Designing a minibinder against a Terriglobus albidus BsuPI domain protein

The starting design is an 88-residue minibinder that lays one edge strand alongside a loop of its target, the intracellular proteinase inhibitor BsuPI domain-containing protein of Terriglobus albidus. All structures and binding effects described here come from computation, not from laboratory measurement.

Target sequence: MRTWAVASFFALLSCAEAFAQVSATFYLDKDVIQSGQRAILHFKVTNLGSSPYMLNTTGLPNQPFCSGYSFKVLRQPSSASNQNGALANTCVINGQFHHVSIAPGATYVQDIDLSLYLDLQVRGEYVIEVSHRPIPWSGGAHDPANAKADLSLRVE

Starting design: SPPDAVVEFEVDGRPVRIEVFDLGDDDYVLIMFVDGEIYYIWMRLTREQPESTVEVQGLEVTLRKLSEKDFRLRVAGPEETRTFVLRL

Predicted starting complex, target first:
């Protein structure tokens, strides 16, 4: 085994740190639920950098948009009402902003109950676009964890 | 950076100042000064959802995208409503 292969692997990790500094992914707790069960979304953030990463938690759970979360129903059962026009893309904050500090090499998982924002009672197949995007607080740019996923959910 | 629009007015006898920032990518921030407090309002306004309303201290604040640069800001109290057309 050559030391060059080990060095190339570490160089790729260094490039990932320079490119993104964090690894952020969405996944559902379960991809099949019974009608009336909660649809729990997990947002997993791993700090790949060498300094603390600040993940915003402002407004959770009532105003997920304040922390950069957005949801869009790409597909739902034909008997379900279109709910994308009712999804709130607003945030109102008076007071302090909140965050969690993720140490280098550490992972934090934010739980998000999608049932608070989406009507998932009609049985059938759903595809939900979930995203996390930059937060415009304090007048400065942030480098938040950017992530987007299309998640399949079956309600039985 | 300076706001893209500023309005100062009274509604129901209450002095209000709103600073509006166009952040690009359909994101808009309003900084609202009312009752000696500061509220940060973030809205995403698209062609599909061109209008959003929030409540701040008993006032309804509505921003509607009329075009790429023209917006209607409405602030409604229990007794009075103020409406502005803004160019961002």
């Amino acid at each position: 085994m050559r030391t060059w292969a080990v060095a190339s692997f570490f160089a790729l990790l260094s490039c990932a740190e320079a490119f993104a500094q964090v690894s952020a992914t969405f996944y559902l707790d379960k991809d099949v639920i019974q009608s009336g069960q909660r649809a729990i979304l997990h947002f997993k953030v791993t700090n790949l950098g060498s300094s603390p990463y600040m993940l915003n938690t402002t407004g959770l759970p009532n105003q997920p948009f304040c922390s950069g979360y957005s949801f869009k129903v790409l597909r739902q059962p034909s008997s379900a009402s279109n709910q994308n026009g009712a999804l709130a893309n607003t945030c109102v904050i008076n007071g302090q902003f909140h965050h969690v500090s993720i140490a280098p090499g550490a992972t934090y998982v934010q739980d998000i109950d999608l049932s608070l924002y989406l009507d998932l009672q009609v049985r059938g197949e759903y595809v939900i676009e979930v995203s996390h995007r930059p937060i415009p607080w304090s007048g400065g740019a942030h480098d938040p964890a950017n992530a987007k996923a299309d998640l399949s959910l079956r309600v039985e | 950076s300076p706001p893209d629009a500023v309005v100062e007015f009274e509604v129901d006898g209450r002095p209000v100042r709103i600073e509006v920032f166009d952040l690009g990518d359909d994101d808009y921030v309003l900084i609202m000064f009312v009752d000696g407090e500061i509220y940060y309002i973030w809205m995403r306004l698209t062609r599909e959802q061109p209008e959003s309303t929030v409540e701040v201290q008993g006032l309804e604040v509505t921003l509607r995208k009329l075009s790429e640069k023209d917006f209607r800001l409405r602030v409604a109290g229990p007794e009075e409503t103020r409406t502005f057309v803004l160019r961002l």

The binder's Y40, W42 and R44, all on strand 4, pair backbone to backbone with the target's I93, C91 and N89. Nearby, the binder's L23 and V29 rest against target P136, and its D27 forms a salt bridge with target R133. Each candidate is compared with the parent sequence, the best design so far.

How would you characterise the impact of E37→D, I41→N and R44→M on the bound state?

Prediction: It is strongly destabilised, with no reliable placement of the binder. In the parent, E37 grazes target N94, I41 lies against target V92, and R44 pairs with target N89. Putting polar asparagine beside a valine may be costly, but the three effects cannot be separated.

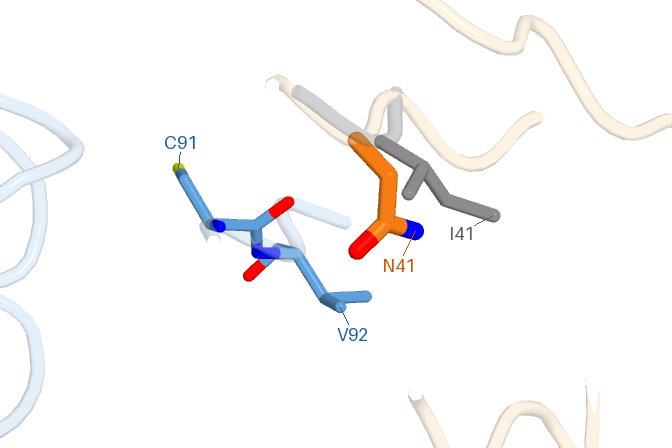
Binder I41→N, overlaid on the parent's pose near target C91 and V92, with the old side chain gray, the new one orange and target residues blue. Dashes in these pictures mark polar contacts in a single prediction; a bond that most other predictions lack is treated as absent in the text.

Does Y40→Q leave binding intact?

Prediction: No, it severely impairs binding, and no dependable pose emerges. Besides pairing with target I93, Y40 sets its ring against target F97 and W137. Glutamine could offer the same backbone bond, so the missing aromatic surface is the likely cause.

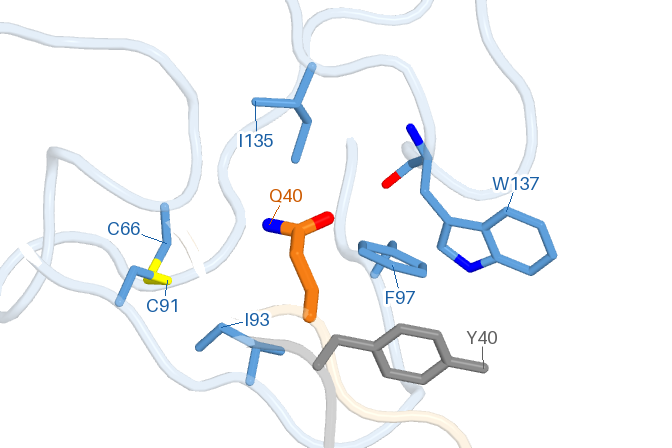
Binder Y40→Q with target I93, F97 and W137.

Would Y39→D be a gain or a loss for binding to the target?

Prediction: Neither one, and the parent stays. Aspartate touches target N94 as tyrosine does, suggesting that this contact needs no ring. Elsewhere, the binder's R44 gains hydrogen bonds to target S70 and N89, while its I38 and Q49 lose theirs to target N94 and N89.

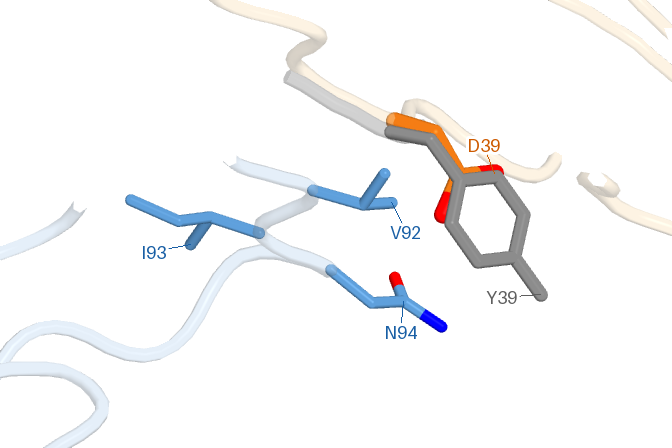
Binder Y39→D with target V92, I93 and N94.

What do Y39→N, I41→N and W42→L do to the bound state?

Prediction: They destabilise it greatly, leaving the pose uncertain. The parent's Y39 and I41 meet target N94 and V92, while W42 spreads across target F65, C66, G68, C91 and I135 through W137. Leucine offers less surface and asparagine less hydrophobicity, though no single substitution can be blamed.

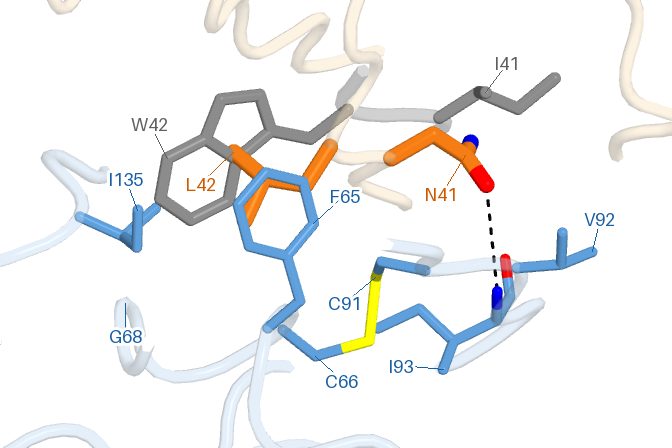
Binder W42→L and I41→N with target F65, C91, V92 and I135.

Is binding intact after Y39→R and W42→F?

Prediction: Yes, and it improves greatly, making this the parent sequence. R39 touches target V92 as well as N94. F42 keeps the backbone pairing with target C91 and trades target F65, C66, G68 and P136 for I93 and F97. The binder's L23 and V29 now reach target W137, and its D25 makes a backbone hydrogen bond with target R133. The smaller ring may seat better in this hydrophobic patch, but the credit belongs to the pair.

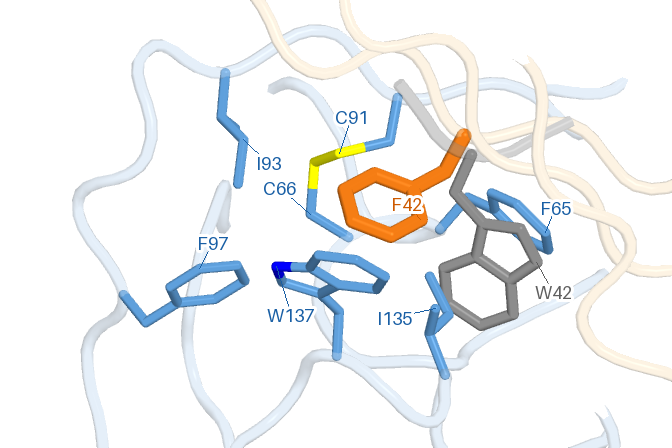
Binder W42→F with target C91, I93, F97, I135 and W137.

Would I41→M with R44→H be a gain or a loss?

Prediction: A large loss, with no convincing pose. The parent's I41 touches target V92, and its R44 lies against target F65 while pairing with N89. R44 sits near the like-charged target R133, yet removing that charge brings no benefit in this combination. Arginine's reach or isoleucine's preference for strands may matter more.

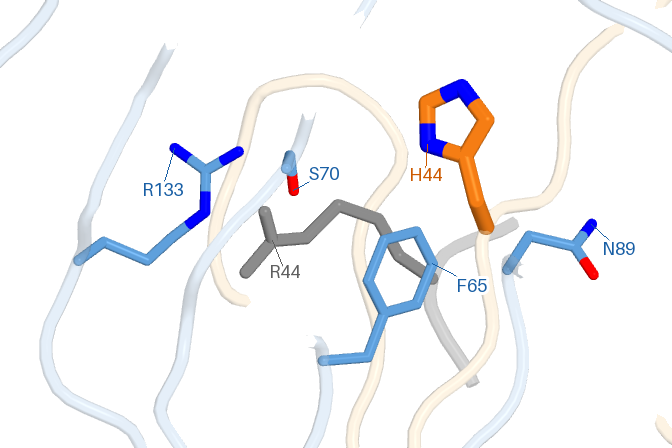
Binder R44→H with target F65, N89 and R133.

How would you characterise the impact of L23→F, R39→Y and F42→P?

Prediction: The bound state is stabilised, and all three carry forward. F23 meets target P136 and W137 as leucine does, and the restored Y39 keeps target V92 and N94. P42 gives up target F97 and W137, reaches F65, keeps C91, I93 and I135, and adds a backbone hydrogen bond with T90. Its pairing with target C91 survives, presumably through the carbonyl, since proline has no amide hydrogen. The binder's Y40 regains target F97, while its S52 and V56 meet target T90 and V92. Proline may stiffen the strand edge usefully, though its effect is not isolated.

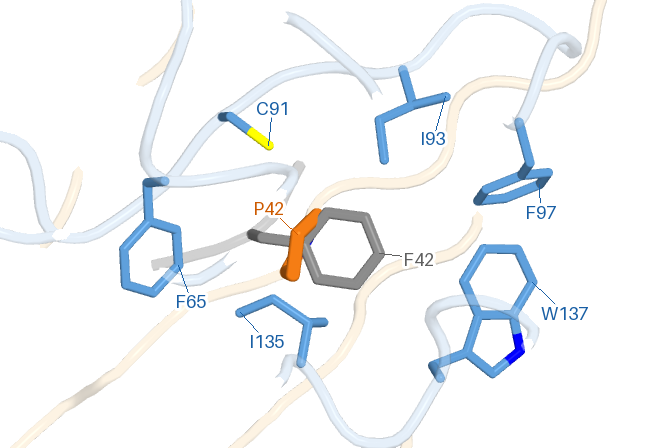
Binder F42→P with target F65, C91, I93 and I135.

Do P42→H and M43→H leave binding intact?

Prediction: No, they impair it badly. H42 keeps the backbone bonds and still touches target F65 and I135, but no longer nestles against target C91 and I93. H43 replaces methionine's packing against target T90 with a hydrogen bond, and the binder's S52 loses its bond to target N89. Polar rings seem a poor exchange for nonpolar contact here.

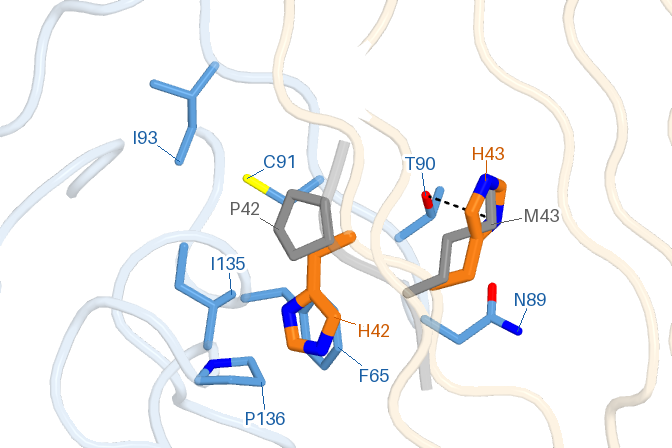
Binder P42→H and M43→H with target F65, T90, C91 and I93.

Are S52→R and V54→H a gain or a loss for binding?

Prediction: A heavy loss, and the binder finds no trustworthy position. On the parent's strand 5, S52 hydrogen-bonds to target N89 and touches T90, while V54 covers target T90 and V92. Larger polar side chains could crowd this stretch of the target loop.

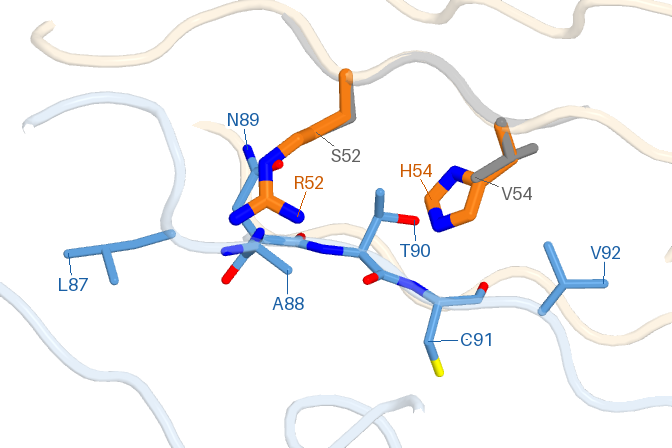
Binder S52→R and V54→H, overlaid on the parent's pose near target N89, T90 and V92.

How do Y40→D and R44→L affect the bound state?

Prediction: It is sharply destabilised, and the pose is unresolved. Aspartate puts a charge where the Y40 ring meets target F97 and W137, consistent with the earlier glutamine result. Leucine may add to the damage, since in this parent R44 lies against target F65 and R133 and hydrogen-bonds to the R133 backbone.

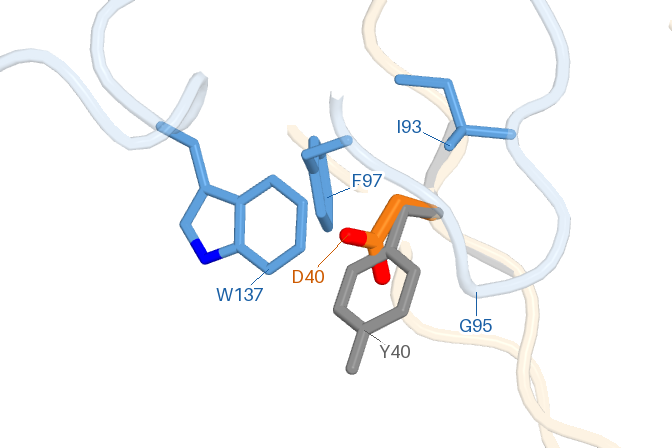
Binder Y40→D, overlaid on the parent's pose near target I93, F97 and W137.

Does binding hold up under I38→T, L45→I and E51→R?

Prediction: Yes, essentially untouched, so the parent stays. T38 preserves the backbone hydrogen bond with target N94. L45 and E51 only brush target N89, and their replacements make no lasting contact. The binder's P42 gains target W137 but loses its bonds with target T90 and C91, and the contacts do not explain why that costs so little.

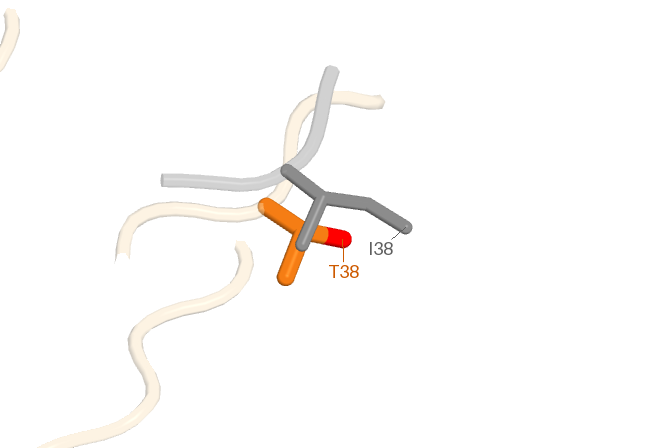
A close-up of binder I38→T.

Would I38→G be a gain or a loss?

Prediction: A large loss. The hydrogen bond with target N94 disappears, G38 merely grazes target I93, and the binder shifts. Its F23 and Y40 both leave target W137, and its P42 loses the bond with target T90. Since threonine is tolerated at this position, glycine's flexibility is a plausible cause: it may loosen the strand that presents these contacts.

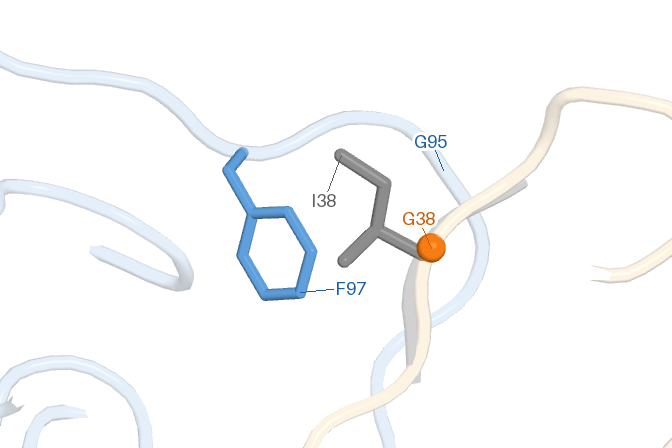
Binder I38→G, with the parent overlaid on the new pose, near target G95 and F97.

What is the impact of D25→E, D27→N and P42→V on the bound state?

Prediction: It is markedly destabilised. E25 forms a salt bridge with target R133 in place of a backbone hydrogen bond, but neutral N27 loses both its salt bridge to that residue and its contact with target P136, only skimming F65. V42 keeps the pairing with target C91 while losing I93 and the T90 bond. Moving the salt bridge apparently does not compensate, though the valine may share the blame.

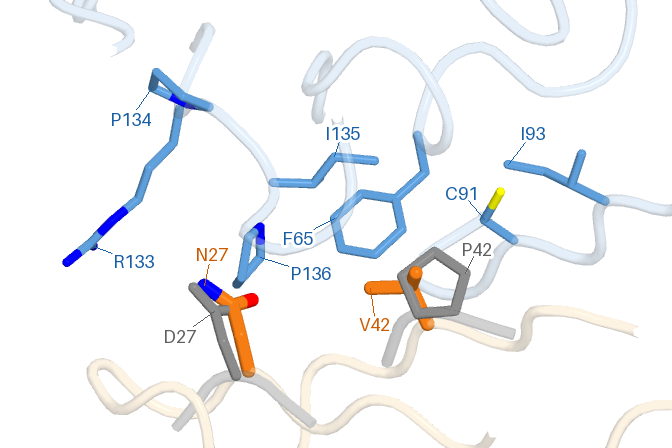
Binder P42→V and D27→N with target F65, C91, R133 and I135.

Do I41→L, R44→D and L45→T leave binding intact?

Prediction: No, they impair it severely, and no credible pose remains. The parent's I41 and L45 make only glancing contact with the target loop, whereas its R44 engages target F65, N89 and R133. Aspartate might seem a natural partner for target R133, but it is probably too short to stand in for arginine. The other two substitutions could also contribute.

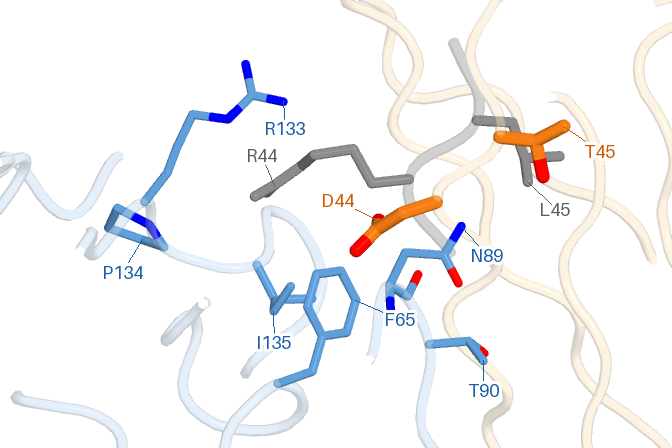
Binder R44→D and L45→T, overlaid on the parent's pose near target F65, N89 and R133.

Would S52→A be a gain or a loss for binding to the target?

Prediction: A gain, and it becomes the parent sequence. Alanine gives up serine's hydrogen bond to target N89 but still rests against T90, and the binder's neighbouring E51 gains a backbone hydrogen bond with target N89. A small nonpolar side chain may let the two surfaces settle together more comfortably.

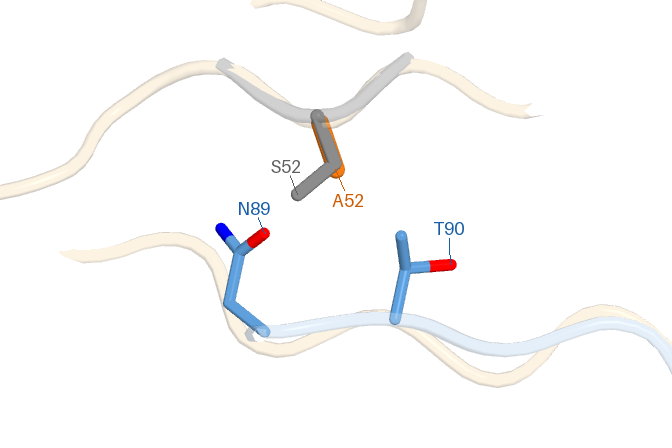
Binder S52→A, with the parent overlaid on the new pose, near target N89 and T90.

How would you characterise the impact of F21→W and I38→L?

Prediction: The bound state is about unaltered, and the parent is kept. W21 lies against target W137 just as phenylalanine does, and L38 keeps the backbone hydrogen bond with target N94. The larger ring finds no additional partner.

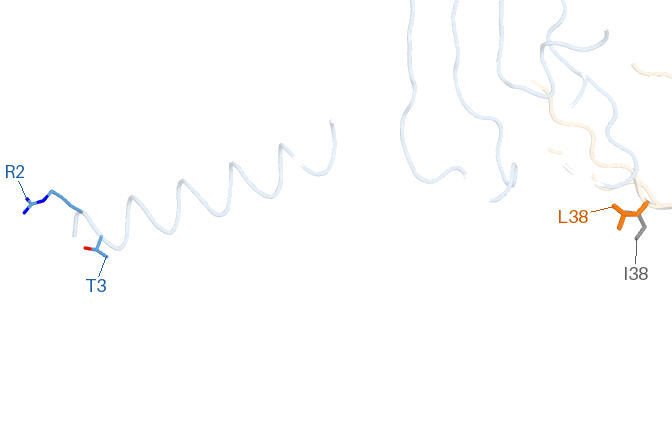
Binder I38→L with target R2 and T3.

Does I38→M leave binding intact?

Prediction: Yes, much as before, so the parent stands. Methionine retains isoleucine's hydrogen bond with target N94. That bond involves the backbone, which probably explains why several side chains serve equally well.

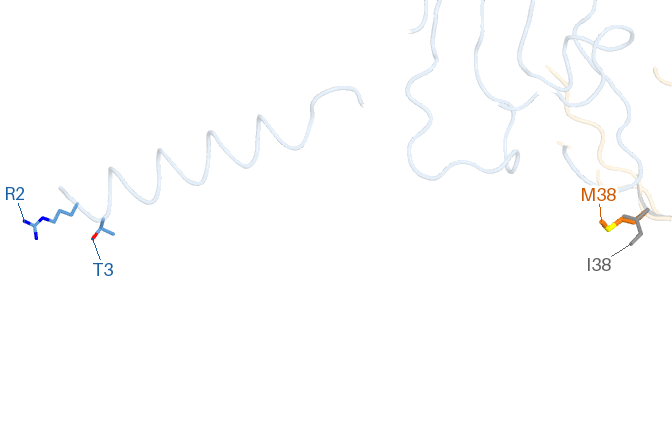
Binder I38→M with target R2 and T3.

The best design overall carries L23→F, W42→P and S52→A. It is predicted to bind far better than the starting design, with a confidently modelled interface.

Final design: SPPDAVVEFEVDGRPVRIEVFDFGDDDYVLIMFVDGEIYYIPMRLTREQPEATVEVQGLEVTLRKLSEKDFRLRVAGPEETRTFVLRL

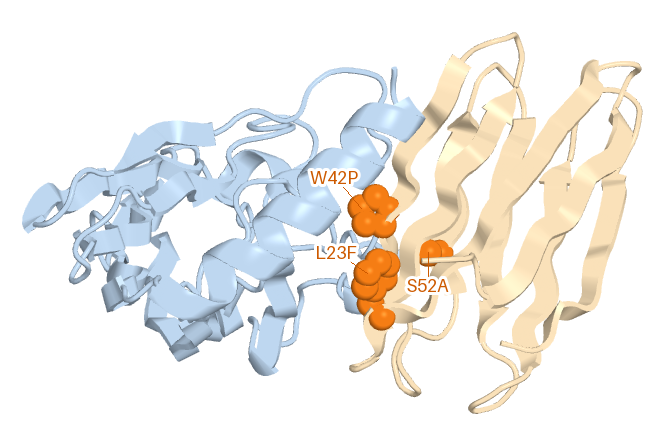
The whole final complex, with the target pale blue, the binder pale orange and side chains that differ from the start as orange spheres.

For this target, the predictions favor an edge strand whose positions 40, 42 and 44 pair with target I93, C91 and N89. They favor an aromatic ring at binder position 40, and proline or phenylalanine at 42, against the hydrophobic patch around target C91 and I135. Candidates with leucine, histidine or valine at 42 fare poorly, as do all that replace the binder's I41 or R44, though each carries other substitutions too.

Around that strand, the favored binder covers target P136 and W137 with hydrophobic residues at 21, 23, 29 and 31, offers D27 to target R133, and meets target T90 and V92 with nonpolar M43, A52, V54 and V56. Binder positions 38 and 39 accept varied side chains. The things to avoid are glycine at 38, glutamine or aspartate at 40 and, more tentatively, histidines at 42 and 43 or bulky polar residues at 52 and 54.